Refining an antibody Fv against IagB

A tryptophan lies at the heart of this site on IagB, a type III secretion system invasion protein. Both chains of the starting antibody Fv reach it, with side chains that lie against it and backbone hydrogen bonds.

The target sequence is: MKRLLLLWLLLSQGALANCWDSAGHRYHVDPYLLFAIAKVESGMNPHAVGWNRDGTRDVGLMQINSIHFPELQRAGIDEARLMSEPCTSIRVGASILSGMINVYGNNWEAVGAYNAGLKKENYPQRMVYARKVWQTYQHIKTRPAY

The starting Fv is: VH: QVQLQESGPGLVKPSETLSLTCTVSGFSISRYSWHWVRQAPGKGLEWLGVINGRGRAIYNTPFTSRLTISVDTSKNQFSLKLSSVTAADTAVYYCARLGIFGDAHWGQGTLVTVSS VL: EIVLTQSPDFQSVTPKEKVTITCRASQSVFEFLHWYQQKPDQSPKLLIKHASELVSGIPSRFSGSGSGTDFTLTINSLEAEDAATYYCQQGLSSPLTFGQGTKLEIK

In silico complex, binder last:
């Protein structure tokens, strides 16, 4: 009984841990950066929902904005999957971050763009977000929680 | 442990193309972004550009018309080609992984001389 | 492009003395500034990351401070092996840029 429960817990943790590495490999992004972004975005809550002033919402572990939902639905990924499948949320978030890196390069402005987008006037918001991710990474690197 | 090694000709004639390859070992090139940096004799460090494992590159502005960076994931290598070189392109060329979280790994550097 | 200006360009120093090198950015780079040491015929070696974080394996006599536009690298008790050129580098935006360098020599 205890041995089976312990094995089940270890398998669950190992499966999620593989998703950071596989998404990072697939989209050519640092898995630790993805983990830091998830911590900032949702506090590691796969069911998080945030509401934006423009009527959009951010959904799941990686807080995927609803503006992406039409494209994701064409790929077979609906809002329910983003919330019920944390690895799907991680993979979609990695794809978005990869797009920002394609525009800005592998630097902290690209990280800021994950949240604040590409508009020139959003530079201050990109910097605020980038610093938040960096501060979160400093905290988690001594105690990895996944 | 990550290791980077530059290779290529040390002498290139003016107007020709400088071509270098960086071989990465100990780490999959497809996971991160990879940089080229050069240093002219007695001068400072100059960033040339970066490429990700997908082959998307960003170049420093003065080089956008002459510089191509490419990646070959099957060989775990990335490469630099600089066309129409002059004596001003004489430098030590470094390949590097410059991680945003402060992991930095540099090749040993290779001197390329542009001379007739 | 973010220009990094170091001061001084050159300094001749006596062992055991405190050395201060500054780096000024043309616009805020927040904490995203790094310090490298480069000895003749060697690759750059990272000393300090994100303004003040000492890299593992670097002697504790090295420290960094600053945020925004003004940054300082400090060597509290200079050793002969510290003779080198030092560069600051910003990691905020492309193009990534380096300071012009500060050369330290031992008297």
């Amino acid at each position: 009984m205890k041995r089976l429960l312990l094995l089940w817990l270890l398998l669950s943790q190992g499966a999620l841990a593989n998703c950071w590495d596989s998404a990072g490999h697939r989209y050519h992004v640092d898995p630790y950066l993805l983990f830091a972004i998830a911590k900032v975005e949702s506090g590691m809550n796969p069911h998080a929902v945030g509401w934006n002033r423009d009527g959009t919402r951010d959904v799941g572990l990686m807080q995927i904005n609803s503006i992406h939902f039409p494209e994701l639905q064409r790929a077979g990924i609906d809002e329910a999957r983003l919330m019920s499948e944390p690895c799907t949320s991680i993979r979609v978030g990695a794809s978005i971050l990869s797009g920002m890196i394609n525009v800005y390069g592998n630097n902290w402005e690209a990280v800021g763009a994950y949240n604040a987008g590409l508009k020139k006037e959003n530079y201050p918001q990109r910097m605020v977000y980038a610093r938040k991710v960096w501060q979160t990474y400093q905290h988690i690197k001594t105690r990895p929680a996944y | 442990q990550v290791q980077l090694q530059e290779s290529g000709p040390g002498l290139v004639k003016p107007s020709e193309t400088l071509s270098l390859t960086c071989t990465v070992s100990g780490f999959s090139i497809s996971r991160y972004s990879w940089h080229w940096v050069r240093q002219a004799p007695g001068k400072g460090l100059e960033w040339l550009g970066v490429i990700n494992g997908r082959g998307r590159a960003i170049y420093n502005t003065p080089f956008t018309s002459r510089l191509t960076i490419s990646v070959d994931t099957s060989k775990n290598q990335f490469s630099l080609k600089l066309s129409s070189v002059t004596a001003a392109d004489t430098a030590v060329y470094y390949c590097a992984r410059l991680g945003i979280f402060g992991d930095a790994h540099w090749g040993q550097g290779t001197l390329v001389t542009v001379s007739s | 492009e973010i220009v990094l200006t170091q001061s001084p360009d050159f300094q001749s120093v006596t062992p055991k003395e405190k050395v201060t090198i500054t780096c000024r950015a043309s616009q805020s780079v927040f904490e995203f500034l790094h310090w490298y040491q480069q000895k003749p015929d060697q690759s750059p070696k990272l000393l300090i990351k994100h303004a003040s974080e000492l890299v593992s394996g670097i002697p504790s006599r090295f420290s960094g401070s600053g945020s925004g536009t003004d940054f300082t690298l400090t060597i509290n008790s200079l050793e002969a092996e510290d003779a080198a050129t030092y560069y600051c580098q910003q990691g905020l935006s492309s193009p990534l840029t380096f300071g012009q360098g500060t050369k330290l020599e031992i008297k």

All structures here are computed, and so is every judgment that binding strengthens, weakens or persists; nothing is measured. Numbering is sequential along each chain, with no antibody scheme. Binder residues are marked heavy or light, and the others belong to the target. Each candidate is made from the template, the best design so far, and compared with it.

Candidate 1, light F30Y, alters a CDR-L1 phenylalanine resting on target M127 and R131. The prediction classes it as affinity-preserving, and the template stays. Tyrosine keeps both contacts, and light H50 gains a hydrogen bond to W108, but the hydroxyl seems to add little.

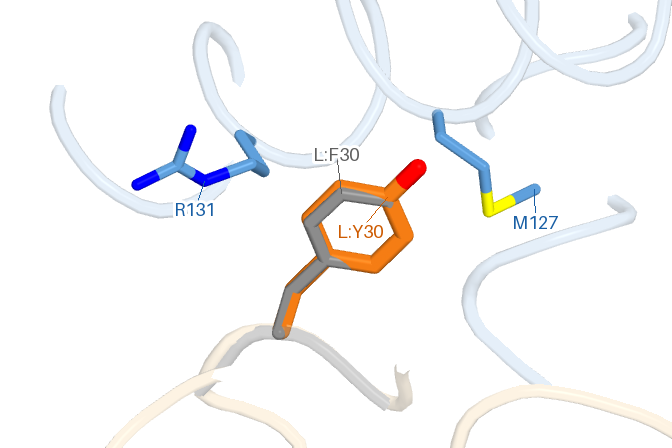
Light F30Y beside target M127 and R131, with the old side chain gray, the new one orange and target residues blue. Throughout, dashed lines are the polar contacts of just the one model drawn; the text counts only contacts that most of the models share.

Candidate 2, heavy R31G + heavy I58A, replaces a CDR-H1 arginine salt-bridged to D21 and a CDR-H2 isoleucine lying against Y104. With both present, the binder's hold is predicted to loosen greatly. No reliable binding arrangement emerges, and either shortened side chain could be responsible.

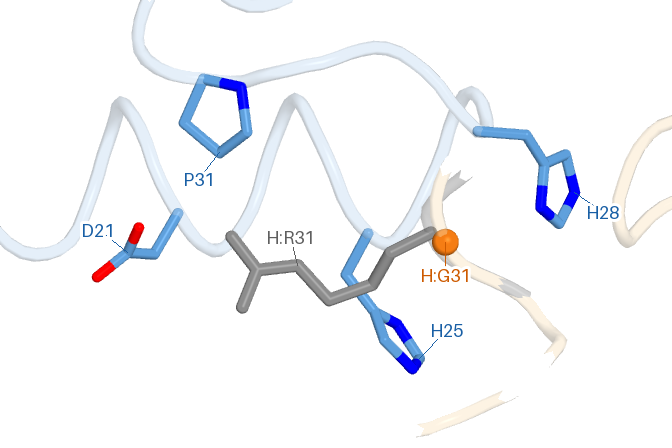
Heavy R31G, overlaid on the template's pose, near target D21, H25, H28 and P31.

Candidate 3 is heavy S30V + light F32D. The serine makes a backbone hydrogen bond to H28, and the CDR-L1 phenylalanine covers W108, A130 and W134. Given this pair, the model expects sharply diminished binding. The Fv cannot be placed with confidence. A carboxylate probably suits that nonpolar patch poorly, though its effect is not isolated.

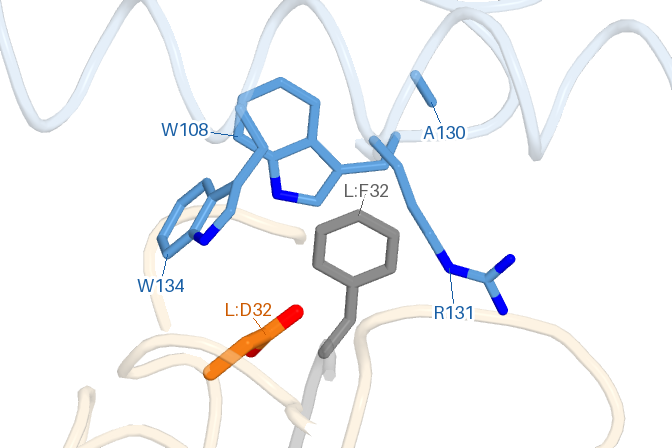
Light F32D among target W108, A130, R131 and W134.

Candidate 4, heavy I58W, enlarges the residue touching Y104. Relative to the template, predicted affinity falls steeply. There is no dependable structure to inspect, but the indole may be too large for the space.

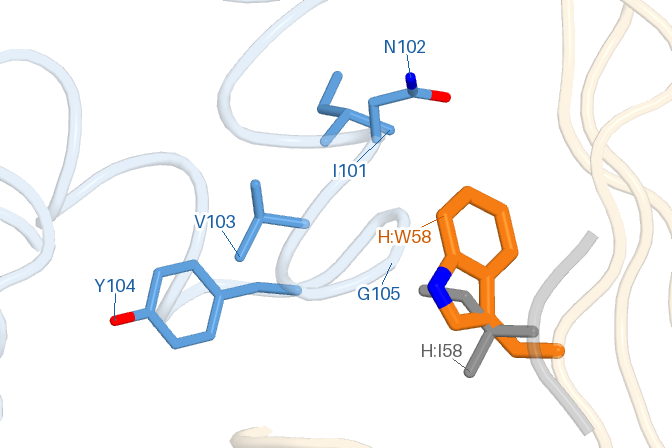
Heavy I58W beside target I101 through G105.

Candidate 5 is heavy S30T + heavy I100R. The serine bonds to H28, while the CDR-H3 isoleucine contacts N107 and W108 and makes a backbone hydrogen bond to the latter. Computed affinity declines severely, leaving the complex ill defined. Burying a charge beside the tryptophan is a plausible cause, although threonine may contribute.

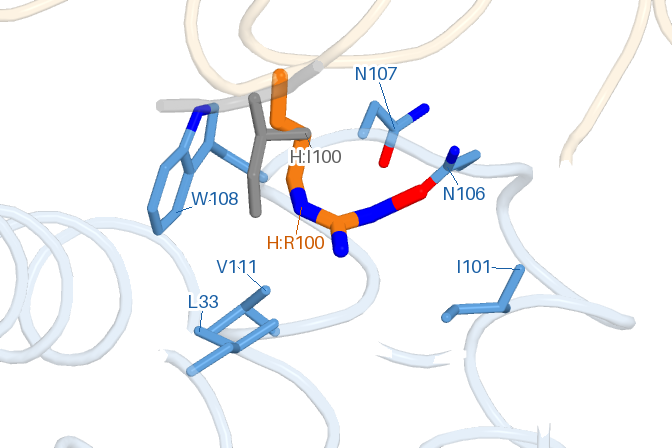
Heavy I100R near target L33, N107, W108 and V111.

Candidate 6, heavy Y32R + light F32V, changes a tyrosine that touches and hydrogen-bonds to target D30, along with the ring covering W108, A130 and W134. The predicted outcome is a large loss of engagement. No convincing complex forms. Valine may leave the patch underfilled, but this pair cannot separate the two effects.

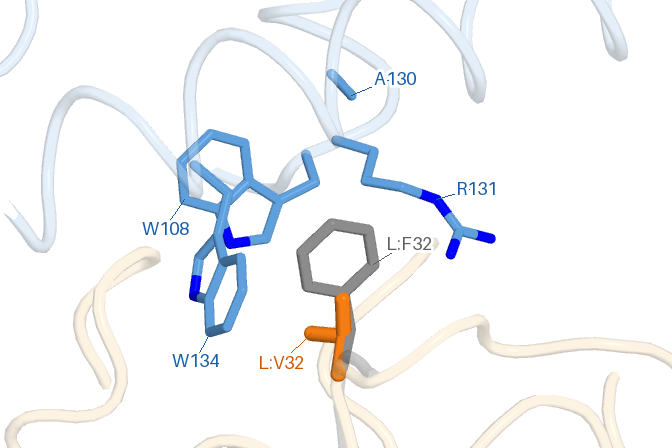
Light F32V facing target W108, A130, R131 and W134.

Candidate 7, light F30S, removes the ring lying on M127 and R131. It is predicted to be affinity-enhancing and becomes the template. Serine touches only M127, light H50 gains a hydrogen bond to W108, and light L92 packs against E109, while heavy Y32 loses its packing with D30. Since tyrosine here brings no gain, a small residue may let neighboring loops settle better than a ring does.

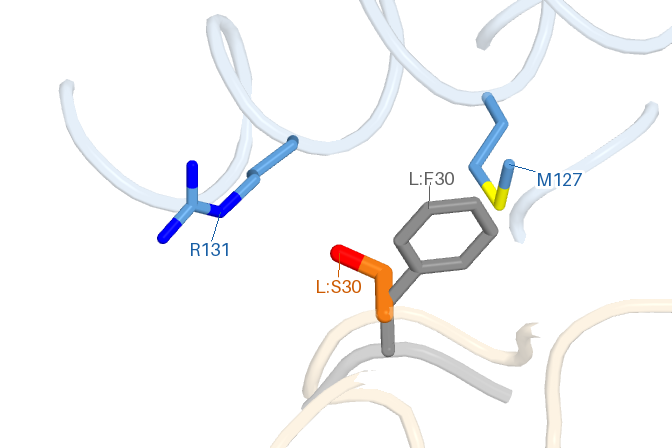
Light F30S beside target M127 and R131.

Candidate 8, heavy S33D + light S30Y, replaces serines touching N106 and M127, respectively. With these substitutions, the modelled hold loosens. Aspartate adds a hydrogen bond to the N106 backbone, and tyrosine reaches both M127 and R131. However, hydrogen bonds from light Q27 to Y123 and light G91 to W108 disappear, as does the packing of light E31 on R131. The returning ring may displace these loops, though the new charge could also matter.

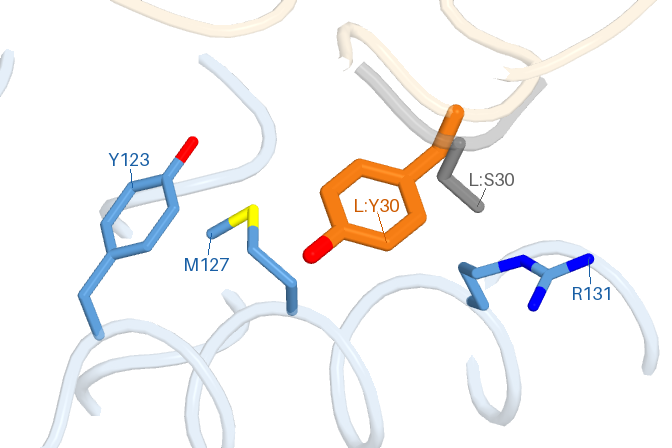
Light S30Y near target Y123, M127 and R131.

Candidate 9, heavy I58G, deletes the side chain resting on Y104. The model expects greatly diminished binding. Glycine makes no lasting contact, and although heavy I100 gains N106, the light chain loses packing on R131 and a hydrogen bond to W134. With tryptophan also disfavored, this position appears to need a medium-sized nonpolar group.

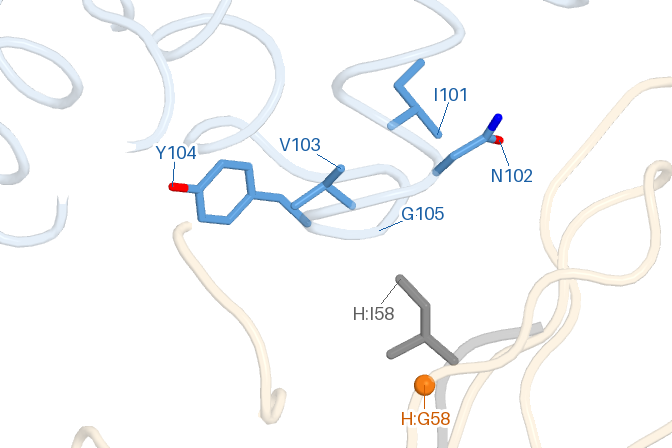
Heavy I58G beside target I101 through G105.

Candidate 10, heavy S33N, lengthens the CDR-H1 serine against N106. Predicted affinity stays level, so the substitution is not kept. Asparagine retains the contact and adds a hydrogen bond to N106, which may only repay the cost of shedding water.

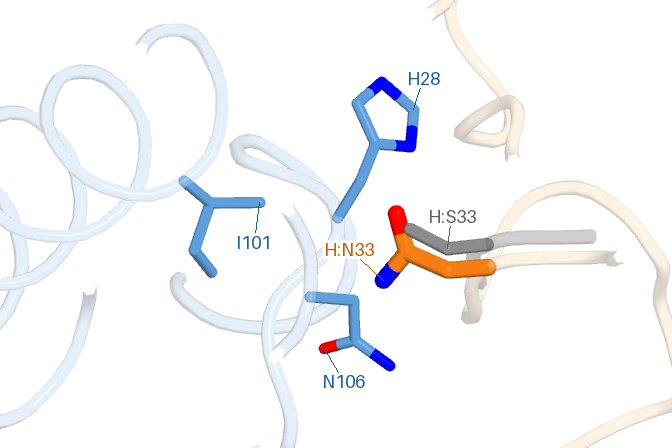
Heavy S33N among target H28, I101 and N106.

Candidate 11, heavy R31W, replaces an arginine that in this template lies against H25. Computed affinity holds steady, and the template is unchanged. Tryptophan spreads across D21, G24, H25 and P31, suggesting that broader coverage here is worth little.

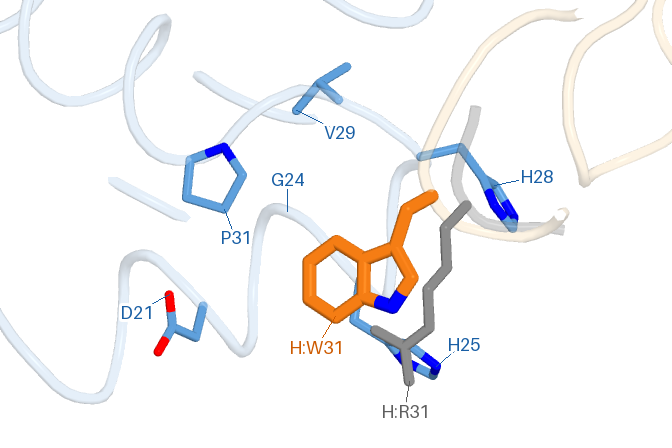
Heavy R31W near target D21, G24, H25 and P31.

Candidate 12, light E53Q + light S93F, changes the hydrogen-bond partners of Q138 and E109, in CDR-L2 and CDR-L3 respectively. The expected result is a large loss of engagement. No trustworthy placement is found. Phenylalanine cannot reproduce the hydroxyl's bond and glutamine removes a charge near K141, so either may be costly.

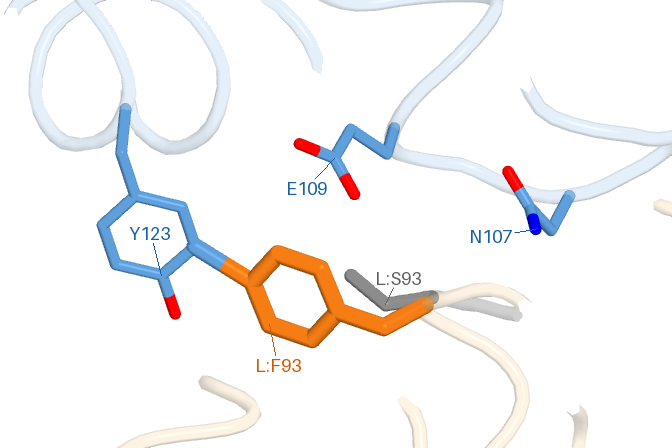
Light S93F near target N107, E109 and Y123.

Candidate 13, light V29F, enlarges a CDR-L1 valine with no consistent target contact. The prediction marks it as affinity-lowering. The ring merely grazes Y123 and M127, so the contacts do not explain the loss; it may distort the loop.

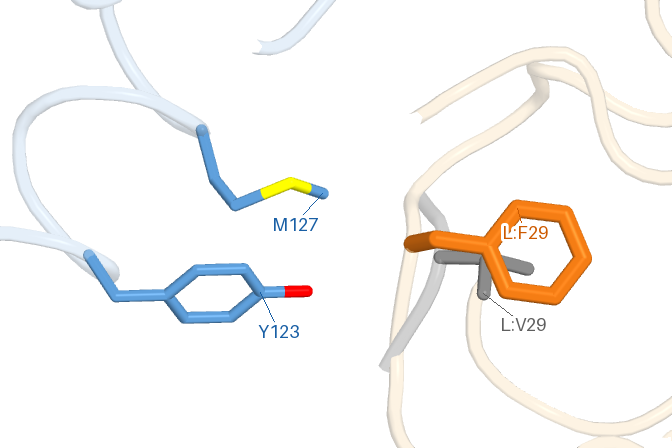
Light V29F near target Y123 and M127.

Candidate 14, heavy R31G + heavy R56Y, replaces one arginine on H25 and another that touches N102 and hydrogen-bonds to its backbone. With both present, the predicted hold is about the same, and the template stays. Glycine just brushes H28, while tyrosine still lies against N102. Neither arginine seems essential, which points toward heavy I58A as the likelier problem in candidate 2.

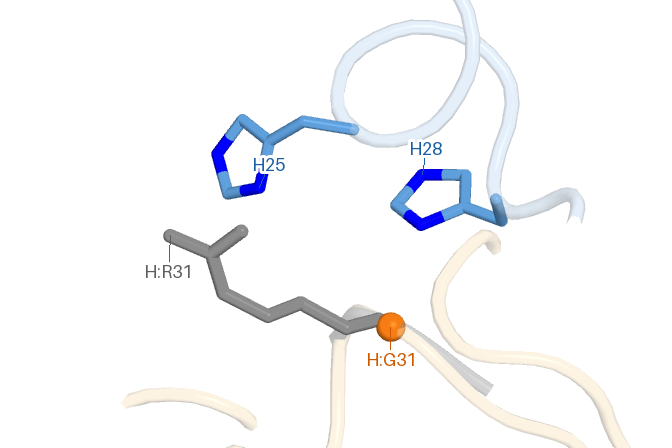
Heavy R31G beside target H25 and H28.

Candidate 15 is heavy Y32W + light F32S. The tyrosine now only skims N106, whereas the phenylalanine contacts W108, A130, R131 and W134. Given this pair, the model expects far weaker binding and finds no secure arrangement. Every candidate lacking light F32 fares badly, suggesting that its ring matters, although each carries a second substitution.

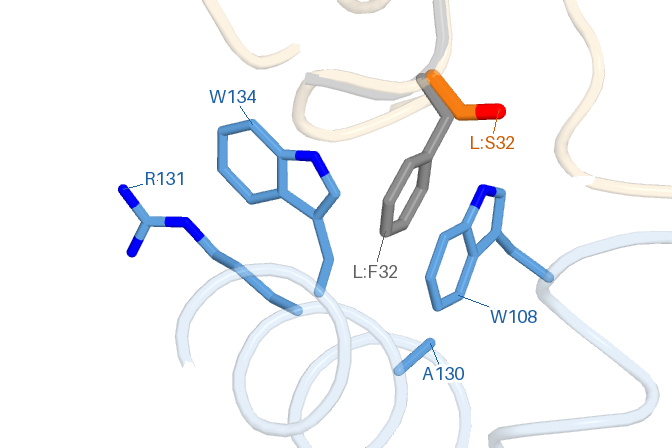
Light F32S, overlaid on the template's pose, with target W108, A130, R131 and W134.

Candidate 16, heavy Y32R + heavy S33N, changes the tyrosine skimming N106 and the serine resting on it. Predicted affinity rises, and both substitutions enter the template. Arginine forms a salt bridge with D30, and asparagine hydrogen-bonds to N106 and the H28 backbone. Nearby, heavy S30 bonds to H25, heavy N52 touches H28, and heavy L98 makes a backbone bond to N106. Because asparagine alone is neutral, the gain probably comes from the arginine's charge pairing, perhaps with asparagine's help. This also casts suspicion on light F32V in candidate 6.

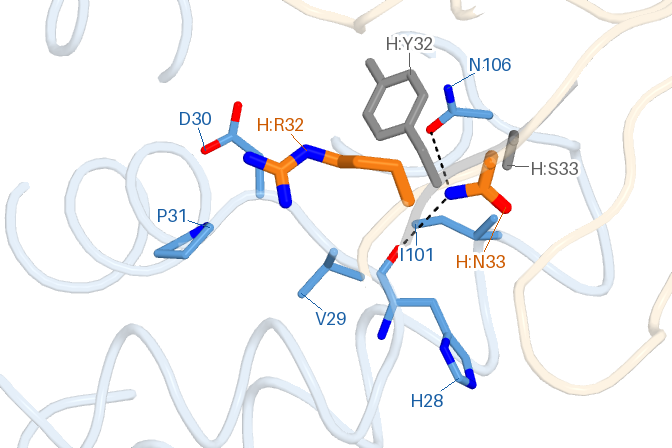
Heavy Y32R + heavy S33N near target H28, D30 and N106.

Candidate 17, heavy F101L, trims a CDR-H3 ring touching target D30, Y32, L33, W108 and Y137. Computed affinity improves, and the substitution is kept. Leucine touches the same residues, while hydrogen bonds from heavy S30 to H25 and light H50 to W134 vanish. The contacts do not account for the gain, though leucine may fit with less strain.

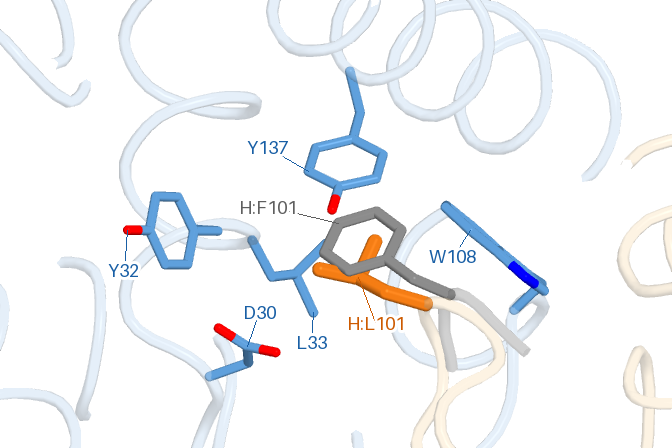
Heavy F101L among target D30, Y32, L33, W108 and Y137.

The best design carries light F30S + heavy Y32R + heavy S33N + heavy F101L. It is predicted to bind far better than the start, with a confidently modelled interface.

Its sequence is: VH: QVQLQESGPGLVKPSETLSLTCTVSGFSISRRNWHWVRQAPGKGLEWLGVINGRGRAIYNTPFTSRLTISVDTSKNQFSLKLSSVTAADTAVYYCARLGILGDAHWGQGTLVTVSS VL: EIVLTQSPDFQSVTPKEKVTITCRASQSVSEFLHWYQQKPDQSPKLLIKHASELVSGIPSRFSGSGSGTDFTLTINSLEAEDAATYYCQQGLSSPLTFGQGTKLEIK

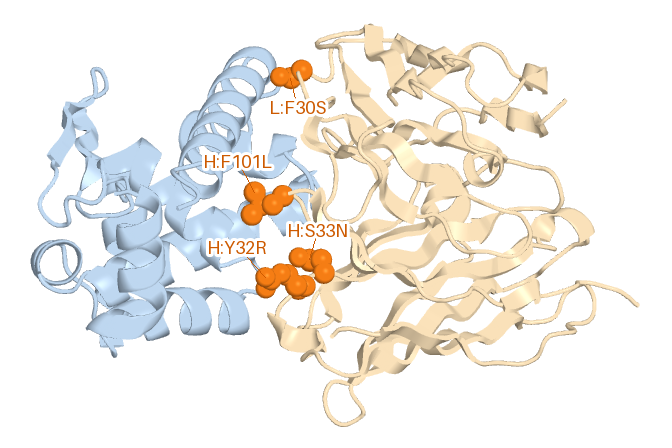
The final complex, with the target pale blue, the binder pale orange and side chains that differ from the start as orange spheres.

The predictions favor a nonpolar core around target W108 and W134: an aromatic ring at light 32, isoleucine at heavy 100, and leucine over phenylalanine at heavy 101. The first two preferences rest on contacts and paired substitutions only. Around this core, they favor isoleucine at heavy 58, a small residue at light 30, and arginine at heavy 32 facing target D30, accompanied by asparagine at heavy 33. The polar partners light E53 and light S93 appear worth retaining, whereas heavy 31 and heavy 56 seem tolerant. The predictions argue against charges in the core, very large or absent side chains at heavy 58, and aromatic bulk at light 29 or light 30.